An aspartate stood out at the binding site on the target, a DNA binding protein: it placed a negative charge beside a largely nonpolar patch built from strands, helices and loops. The binder was a nanobody of 124 residues.

Target sequence: MTNKKQQNKILLNIYAVLDRPANSFGTPIFLPNEAEAVRTFSRAVNAPNTILGLYPDDFVLCHLGTYDLLLGRFENLSLPKQILAARAVLNSVPVAPAPESEQGGETGEGVESND

Starting nanobody: QVQLVESVGGLVQPGDSLRLSCAASGPNFDNYIMAWFRQVPGKEREFVSHIYSSGSTRYADSVEGRFTISRDSAKRTVYLQMNTLAPEDTAAYYCAAMPRDFFARNIFGNVDSWGQGTLVTVSS

Here is the predicted structure of the unmutated complex.
């Protein structure tokens, strides 16, 4: 993969929340990396009046695949990759530990696919 | 935006039943998770129940087994059947339309529209 025409690839990652009891996903969001996804999910889990915070074992942040900004093409994983449940970020600081390999220092929204 | 209108609530005795309805107008009813919340004065609004267009439901522990949520796509209406009512069920009940955007980009949660609320009083 290194040192080929992949150097012109500009990718966003596709994330969605799985509601396990409903066996269904919410609408997706497009973000640069997992750290941003965890930060955005953490903000949603800890906001008032959200179902994610009320039932934190039911909702799981998932990685679905990538979107290539140069080609306008989706590439989905063969199966959604589960990252962490809402329980893992409930009442936490914006930078989530452990279950994600990356930590971001930003708490804002910096995503193209939102709204 | 979807517009929501709840039925008139009521004053009932402990052990009674009451059925609330919420009529929706506007686009995309089937895309919403329809929900009921309630609020006791001086307390925060609390989740009661919701229902997906698929028919999947979730209930707060305090009402499970006593309350039943349902929806009718043809009538664009969501219902809350409340059985075995007790004084602790006294509250203003609100119908809500929730998008499937679990990332909560709104200021305070993921509710697109609230009804005006309807009072249910269970005498003690």
């Amino acid at each position: 993969m290194t040192n080929k025409k992949q150097q012109n690839k500009i990718l966003l990652n596709i994330y969605a929340v799985l509601d396990r009891p409903a066996n269904s996903f919410g609408t997706p969001i497009f973000l640069p990396n997992e750290a941003e996804a965890v930060r955005t999910f953490s903000r949603a889990v800890n906001a008032p009046n959200t179902i994610l915070g009320l039932y934190p074992d039911d909702f799981v942040l998932c990685h679905l695949g990538t979107y290539d900004l140069l080609l306008g093409r989706f590439e989905n994983l063969s199966l959604p990759k589960q990252i962490l449940a809402a329980r893992a970020v409930l009442n936490s600081v914006p930078v989530a530990p452990a279950p994600e390999s990356e930590q971001g220092g930003e708490t804002g929204e910096g995503v193209e696919s939102n709204d | 935006q979807v517009q929501l209108v709840e039925s008139v609530g009521g004053l009932v005795q402990p052990g009674d039943s009451l059925r609330l309805s919420c009529a929706a107008s506007g686009p995309n009813f089937d895309n919403y998770i329809m929900a009921w919340f309630r609020q006791v004065p001086g307390k925060e609004r609390e989740f009661v129940s919701h229902i997906y267009s698929s028919g999947s439901t979730r209930y707060a522990d305090s009402v499970e087994g006593r309350f039943t949520i349902s929806r009718d796509s043809a009538k664009r209406t969501v219902y809350l059947q409340m059985n075995t009512l007790a004084p602790e069920d006294t509250a203003a009940y609100y119908c809500a339309a929730m998008p499937r955007d679990f990332f909560a980009r709104n200021i305070f949660g993921n509710v697109d529209s609230w009804g005006q609320g309807t009072l249910v009083t269970v005498s003690s």

Residues are numbered sequentially along each chain, not by an antibody scheme. All structures and binding outcomes described here were computed, and none was measured experimentally.

That aspartate, the target's Asp19, accepted a hydrogen bond from Tyr52 and formed a salt bridge with Arg58, both in the nanobody's CDR2. From CDR3, Arg100 hydrogen-bonded to the target's Ser24–Thr27 segment, while Phe102 and Phe103 lay against the nonpolar patch. Each mutant was made from, and compared with, the best design so far, called the template.

## Mutant 1: Y52N, F103G, A104K

Next to the starting template, the Y52N, F103G, A104K mutant was predicted to bind far worse. No reliable arrangement of the complex emerged. In the template, Phe103 had filled a pocket lined by the target's Tyr15, Ala16, Val17, Ile29, Thr40, Phe41 and Leu61, which glycine could not do. The mutant also gave up the Tyr52 ring beside Asp19 and put a long, charged side chain where Ala104 had grazed the target's Ala44. Any of these could have contributed.

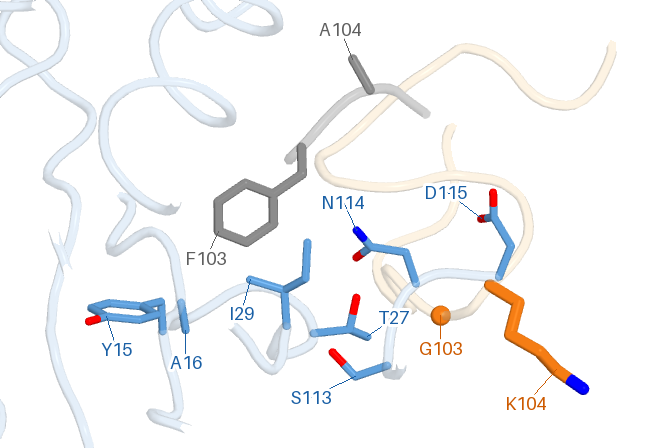
F103G and A104K, with the mutant laid onto the template's pose near the target's Tyr15, Ala16, Thr27 and Ile29; old side chains are gray, new ones orange and target residues blue. In every panel, a dashed line is a polar contact in that particular model; the discussion ignores those that don't recur across predictions.

## Mutant 2: R100P, A104P, G109E

Judged against the template, R100P, A104P and G109E together greatly diminished predicted binding. Pro100 kept the backbone hydrogen bond with the target's Thr27 but lost those that arginine had made to Ser24 and the Phe25 backbone. Pro104 packed on the target's Ala44, and position 109 remained peripheral. The nanobody shifted, and its Phe103 lost touch with Tyr15. Two prolines may have constrained CDR3 unfavorably.

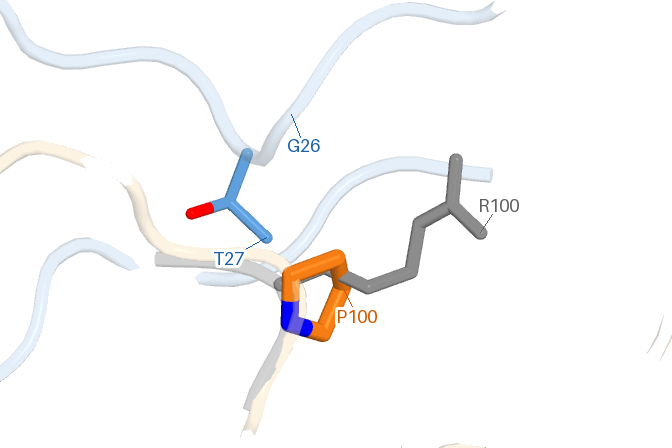
R100P beside the target's Gly26 and Thr27, with the old binder laid onto the new pose.

## Mutant 3: F103I

For F103I, the prediction was much weaker binding. Isoleucine still touched the target's Val17, Ile29, Thr40 and Phe41, but no longer reached Tyr15, Ala16 or Leu61. Both side chains are hydrophobic, so this single mutation suggested that the pocket also required size and a suitable shape.

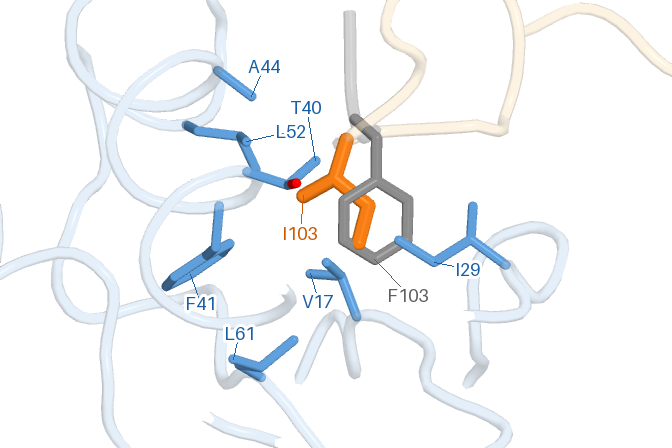
F103I among the target's Val17, Ile29, Thr40, Phe41 and Leu61.

## Mutant 4: S56M

The S56M mutant was predicted to bind better than the template. In CDR2, Ser56 had touched the target's Ala22, whereas the longer methionine covered Pro21 as well. Burying this small nonpolar helical surface probably accounted for the gain. Elsewhere, the nanobody's Phe108 met the target's Asn49, and Tyr52 lost its packing on Asp19. This mutant became the template.

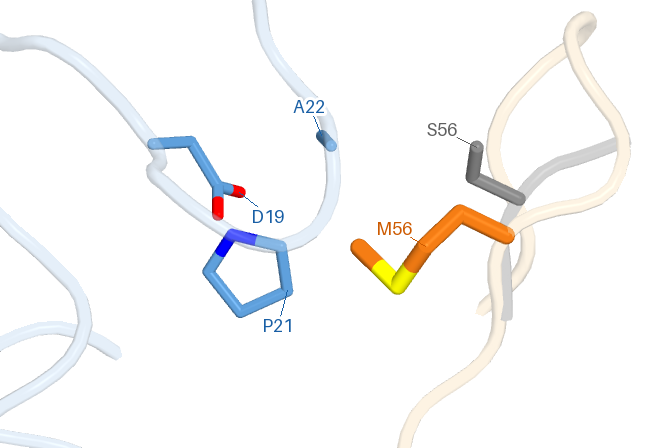
S56M beside the target's Asp19, Pro21 and Ala22.

## Mutant 5: R58P

R58P conferred a large loss of modelled binding. Arg58 had formed salt bridges with the target's Asp19 and Asp58 while packing on Tyr55 and Phe59. Proline made no lasting contact, and the nanobody shifted. The loss of charge pairing and packing was a likely cause, although proline may also have distorted the backbone.

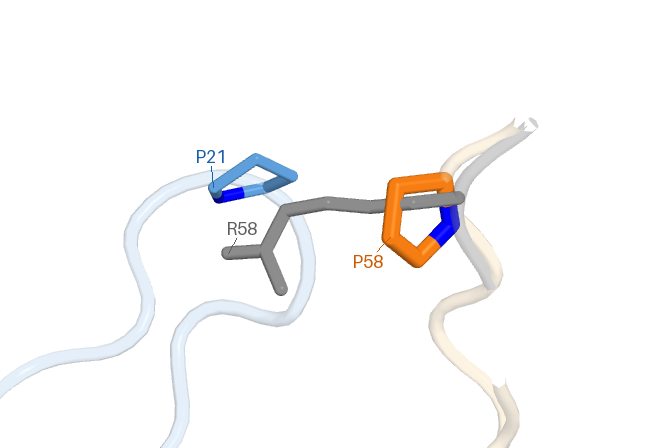
R58P near the target's Pro21, with the old binder laid onto the new pose.

## Mutant 6: D101N, F103W, R105L

For D101N, F103W and R105L together, the computed verdict was better binding. Trp103 kept the pocket contacts of phenylalanine and added a hydrogen bond to the backbone of the target's Thr27, as an indole NH can. Arg105 had sat close to the like charge of the target's Arg43; leucine removed that pairing and packed on Arg43, Ala44 and Ala47. Position 101 only brushed Thr27, before and after.

The nanobody's Ile107 also gained a backbone hydrogen bond with the target's Asn49, while Phe108 let go of that residue. The changes at 103 and 105 both made chemical sense, but their contributions could not be separated. All three mutations entered the template.

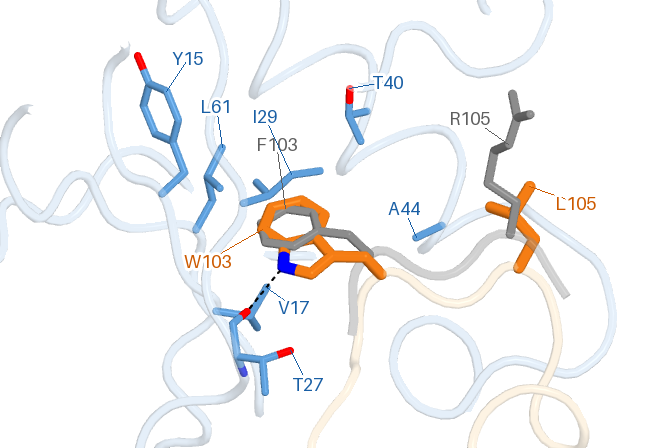
F103W and R105L with the target's Tyr15, Val17, Thr27, Ile29, Thr40, Ala44 and Leu61.

## Mutant 7: G109E

Compared with the template, the G109E mutant was expected to bind better. Neither glycine nor glutamate at this CDR3 position held a steady contact with the target. The nanobody's Ile107 traded its hydrogen bond with Asn49 for packing on the target's Ile51, which Phe102 left. These contacts did not explain the gain, though an effect on loop shape was possible. G109E was carried forward, having earlier been tried only alongside two prolines.

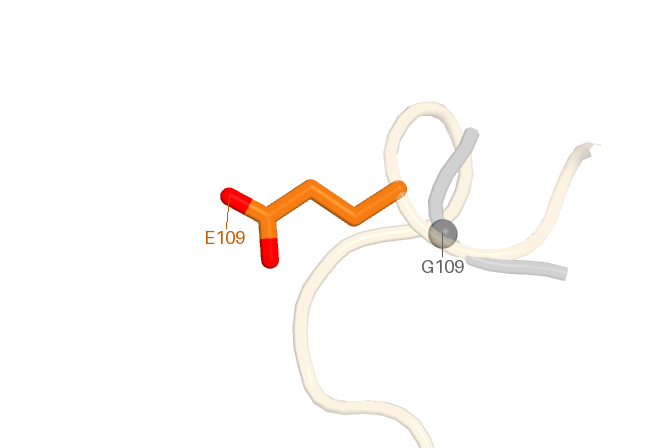
G109E, with no target residue close enough to be drawn.

## Mutant 8: R58W, W103I, L105I

The combination R58W, W103I and L105I sharply reduced predicted binding. The complex could not be modelled with confidence. Tryptophan lacked the charge that had paired Arg58 with the target's aspartates, and isoleucine had already filled the pocket poorly at position 103. With both sites altered, the effect of L105I could not be judged.

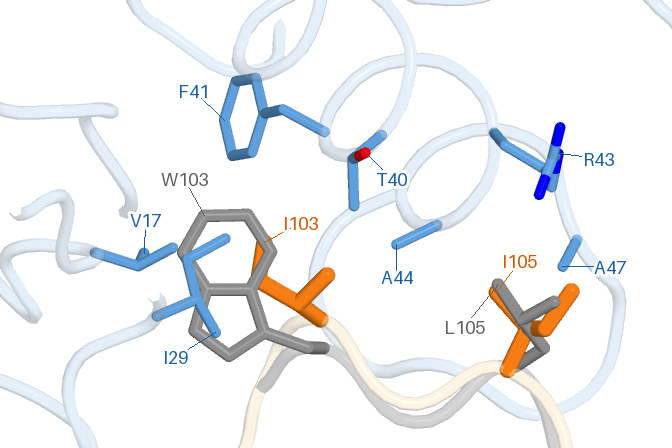
W103I and L105I with the target's Val17, Ile29, Thr40, Phe41, Arg43, Ala44 and Ala47.

## Mutant 9: W103Y

For W103Y, the predicted outcome was far worse binding. Tyrosine packed only on the target's Val17, Ile29 and Thr40, losing Tyr15, Ala16, Phe41, Leu61 and the hydrogen bond to Thr27. An aromatic ring was therefore not sufficient. Since phenylalanine had reached the whole pocket, the tyrosine hydroxyl may have been hard to accommodate in such nonpolar surroundings.

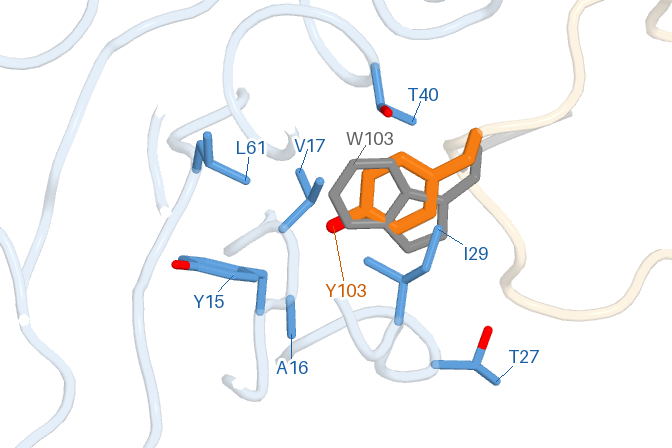
W103Y among the target's Tyr15, Ala16, Val17, Thr27, Ile29, Thr40 and Leu61.

## Mutant 10: R58S, F102L, L105K

Next to the template, the R58S, F102L, L105K mutant was predicted to bind much more weakly. It yielded no dependable pose. Serine could not form the salt bridges of Arg58, and leucine offered less surface than Phe102 had laid against the target's Val17, Asp19, Gly26, Leu52 and Phe59. Lys105 also returned a positive charge to the position facing the target's Arg43.

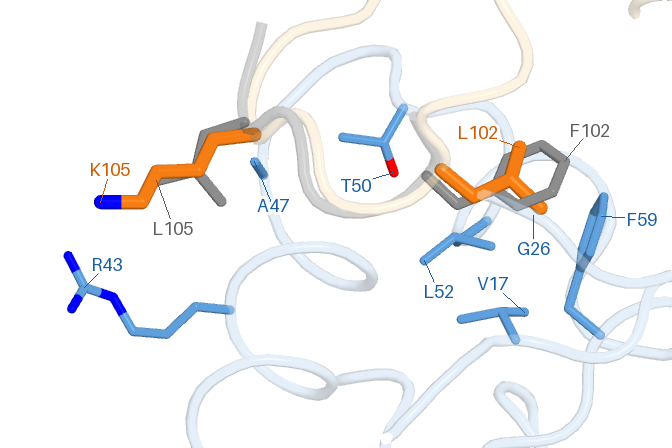
F102L and L105K with the target's Val17, Gly26, Arg43, Ala47, Leu52 and Phe59.

## Mutant 11: Y52D, R58I, I107K

Together, Y52D, R58I and I107K greatly diminished computed binding. Asp52 set a negative charge near the target's Asp19, in place of a hydrogen bond. Ile58 made no salt bridges and lay instead on the target's Thr50, Ile51 and Leu54, while Lys107 exchanged packing on Ile51 for a hydrogen bond to the Asn49 backbone. The nanobody shifted, and its Phe47 and His50 lost their hold on Ile51. The new contacts apparently could not offset the disrupted charge pairing.

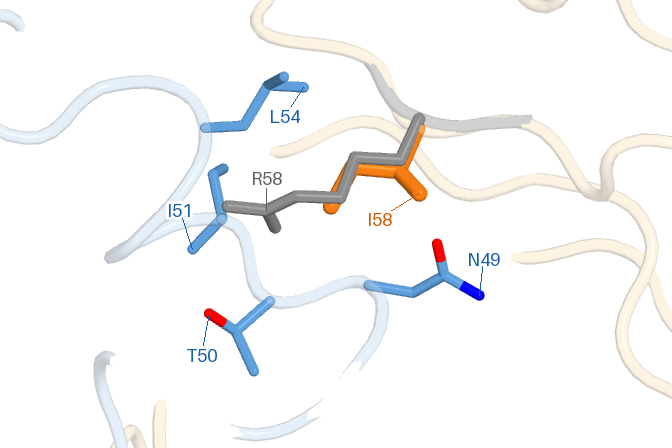
R58I near the target's Asn49, Thr50, Ile51 and Leu54, with the old binder laid onto the new pose.

## Mutant 12: Y52D, R100P, F102D

For Y52D, R100P and F102D, the prediction was far weaker binding. Asp52 again faced the like charge of the target's Asp19, and Pro100 kept its backbone bonding to Thr27 but lost Ser24. Asp102 touched only the target's Val17 and Leu52, placing a carboxylate against nonpolar side chains, which is usually costly. Each mutation was a plausible contributor.

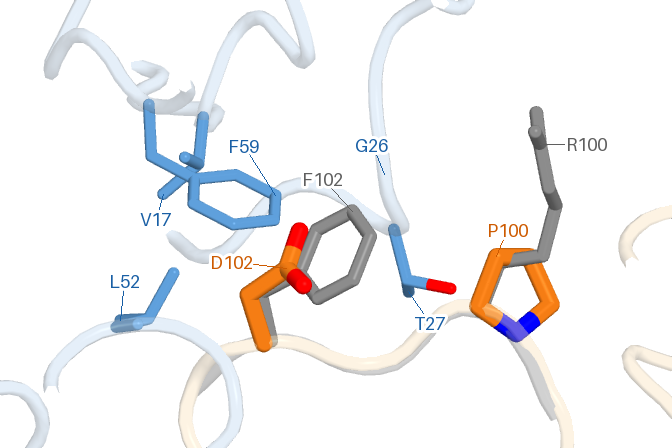
F102D and R100P near the target's Val17, Gly26, Thr27, Leu52 and Phe59, with the old binder laid onto the new pose.

## Mutant 13: P99D, R100Q, D112V

The P99D, R100Q, D112V mutant was modelled as binding better than the template. Gln100 preserved the hydrogen bonds with the target's Ser24 and Thr27 and made one to the Phe25 backbone, as arginine had in the starting design. A neutral polar side chain could evidently serve this segment. Positions 99 and 112 had no steady target contact before or after, but could have acted through CDR3 shape, so no single mutation could be credited.

Elsewhere, the nanobody's Phe102 returned to the target's Ile51 as Phe47 and Ile107 left it, and Ile107 regained its bond with Asn49. All three mutations were kept.

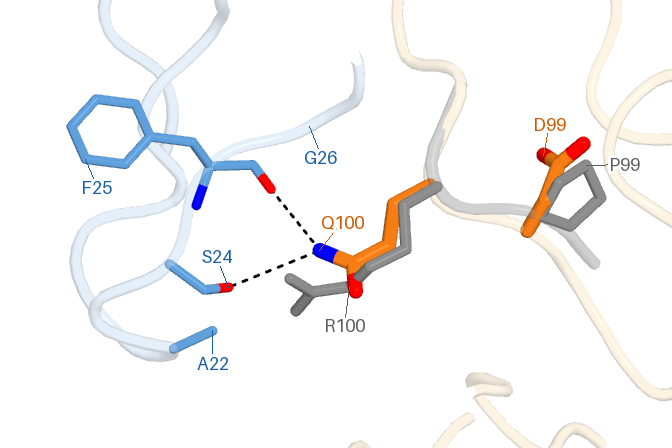
R100Q and P99D near the target's Ala22, Ser24, Phe25 and Gly26.

## Mutant 14: Y52R, R58L, L105I

Judged against the template, Y52R, R58L and L105I conferred much poorer predicted binding. Arg52 took over the salt bridges with the target's Asp19 and Asp58, while Leu58 packed on Leu54 and Tyr55 but not Phe59. Ile105 kept contact with the target's Arg43 but lost Ala44 and Ala47, and Gln100 lost its bond to Phe25. Supplying the charge from another position was thus not enough here, perhaps because the surrounding packing had suffered.

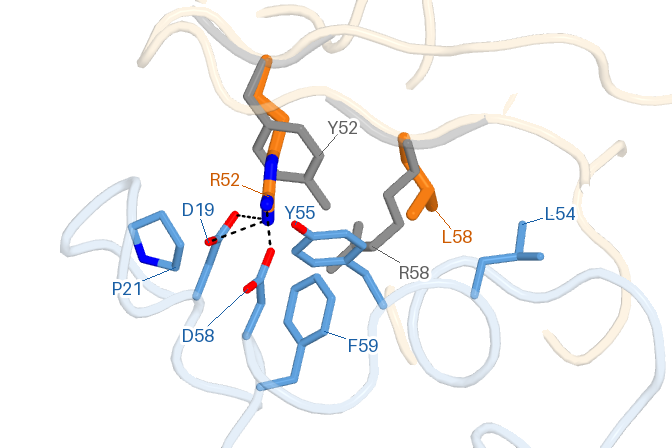
R58L and Y52R near the target's Asp19, Leu54, Tyr55, Asp58 and Phe59, with the old binder laid onto the new pose.

## Mutant 15: N101R

For N101R, the computed result was far worse binding. Both side chains only grazed the target's Thr27, and the one contact lost was between framework Phe47 and the target's Tyr55. The contacts did not account for so large an effect.

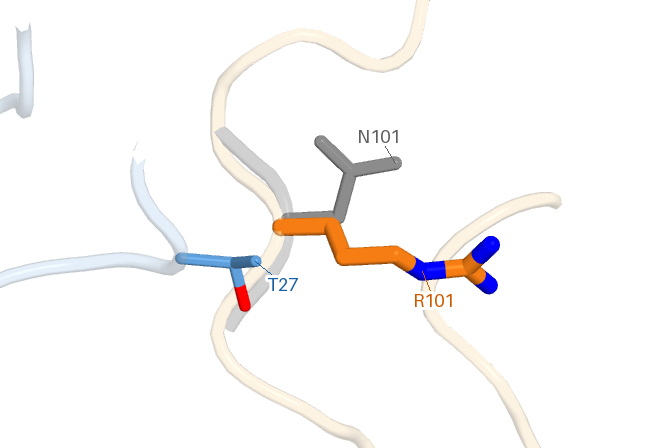
N101R beside the target's Thr27.

## Mutant 16: Y59F

The Y59F mutant was predicted to bind about as well as the template. This CDR2 residue hydrogen-bonded to the target's Tyr55 through its backbone, which phenylalanine did equally well. The hydroxyl appeared dispensable, and the template kept Tyr59.

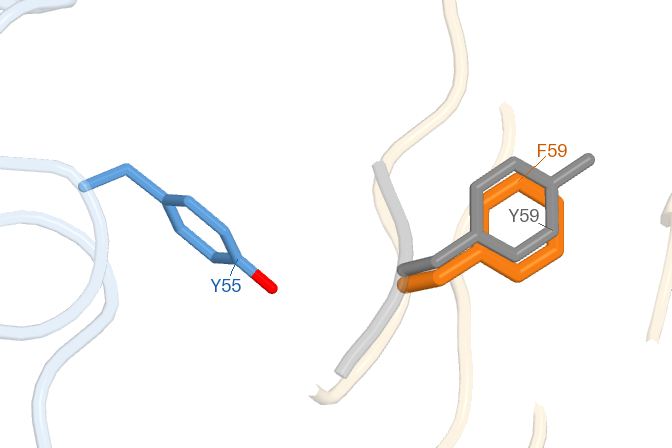
Y59F beside the target's Tyr55.

## The resulting design

The best design was mutant 13, which carried S56M, P99D, R100Q, D101N, F103W, R105L, G109E and D112V. It was predicted to bind far better than the starting nanobody, with a confidently modelled interface.

Final nanobody: QVQLVESVGGLVQPGDSLRLSCAASGPNFDNYIMAWFRQVPGKEREFVSHIYSSGMTRYADSVEGRFTISRDSAKRTVYLQMNTLAPEDTAAYYCAAMDQNFWALNIFENVVSWGQGTLVTVSS

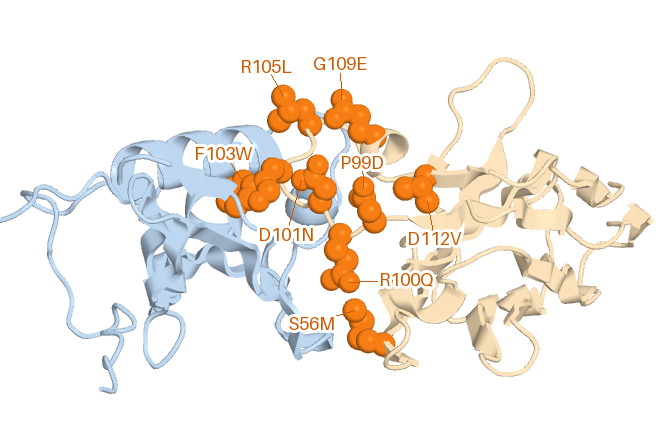
The final complex, with the target pale blue, the binder pale orange and side chains that differ from the start shown as orange spheres.

The predictions favored an interface carried by nanobody positions 103 and 58. The pocket around the target's Val17, Ile29 and Phe41 suited tryptophan or phenylalanine at 103, with Phe102 covering the adjacent surface. The target's Asp19 and Asp58 were best met by Arg58, supported by Tyr52. Around this core, the favored designs had methionine at 56 against Pro21 and Ala22, a hydrogen-bonding side chain at 100 for Ser24 and Phe25, and leucine at 105 beside Arg43. Glutamate at 109 also helped, without steady contact.

Single mutations argued against isoleucine or tyrosine at 103, proline at 58 and arginine at 101. Less directly, the combined mutants argued for avoiding other replacements of Arg58, aspartate at 52 or 102, proline at 100, and a positive charge at 105 facing the target's Arg43.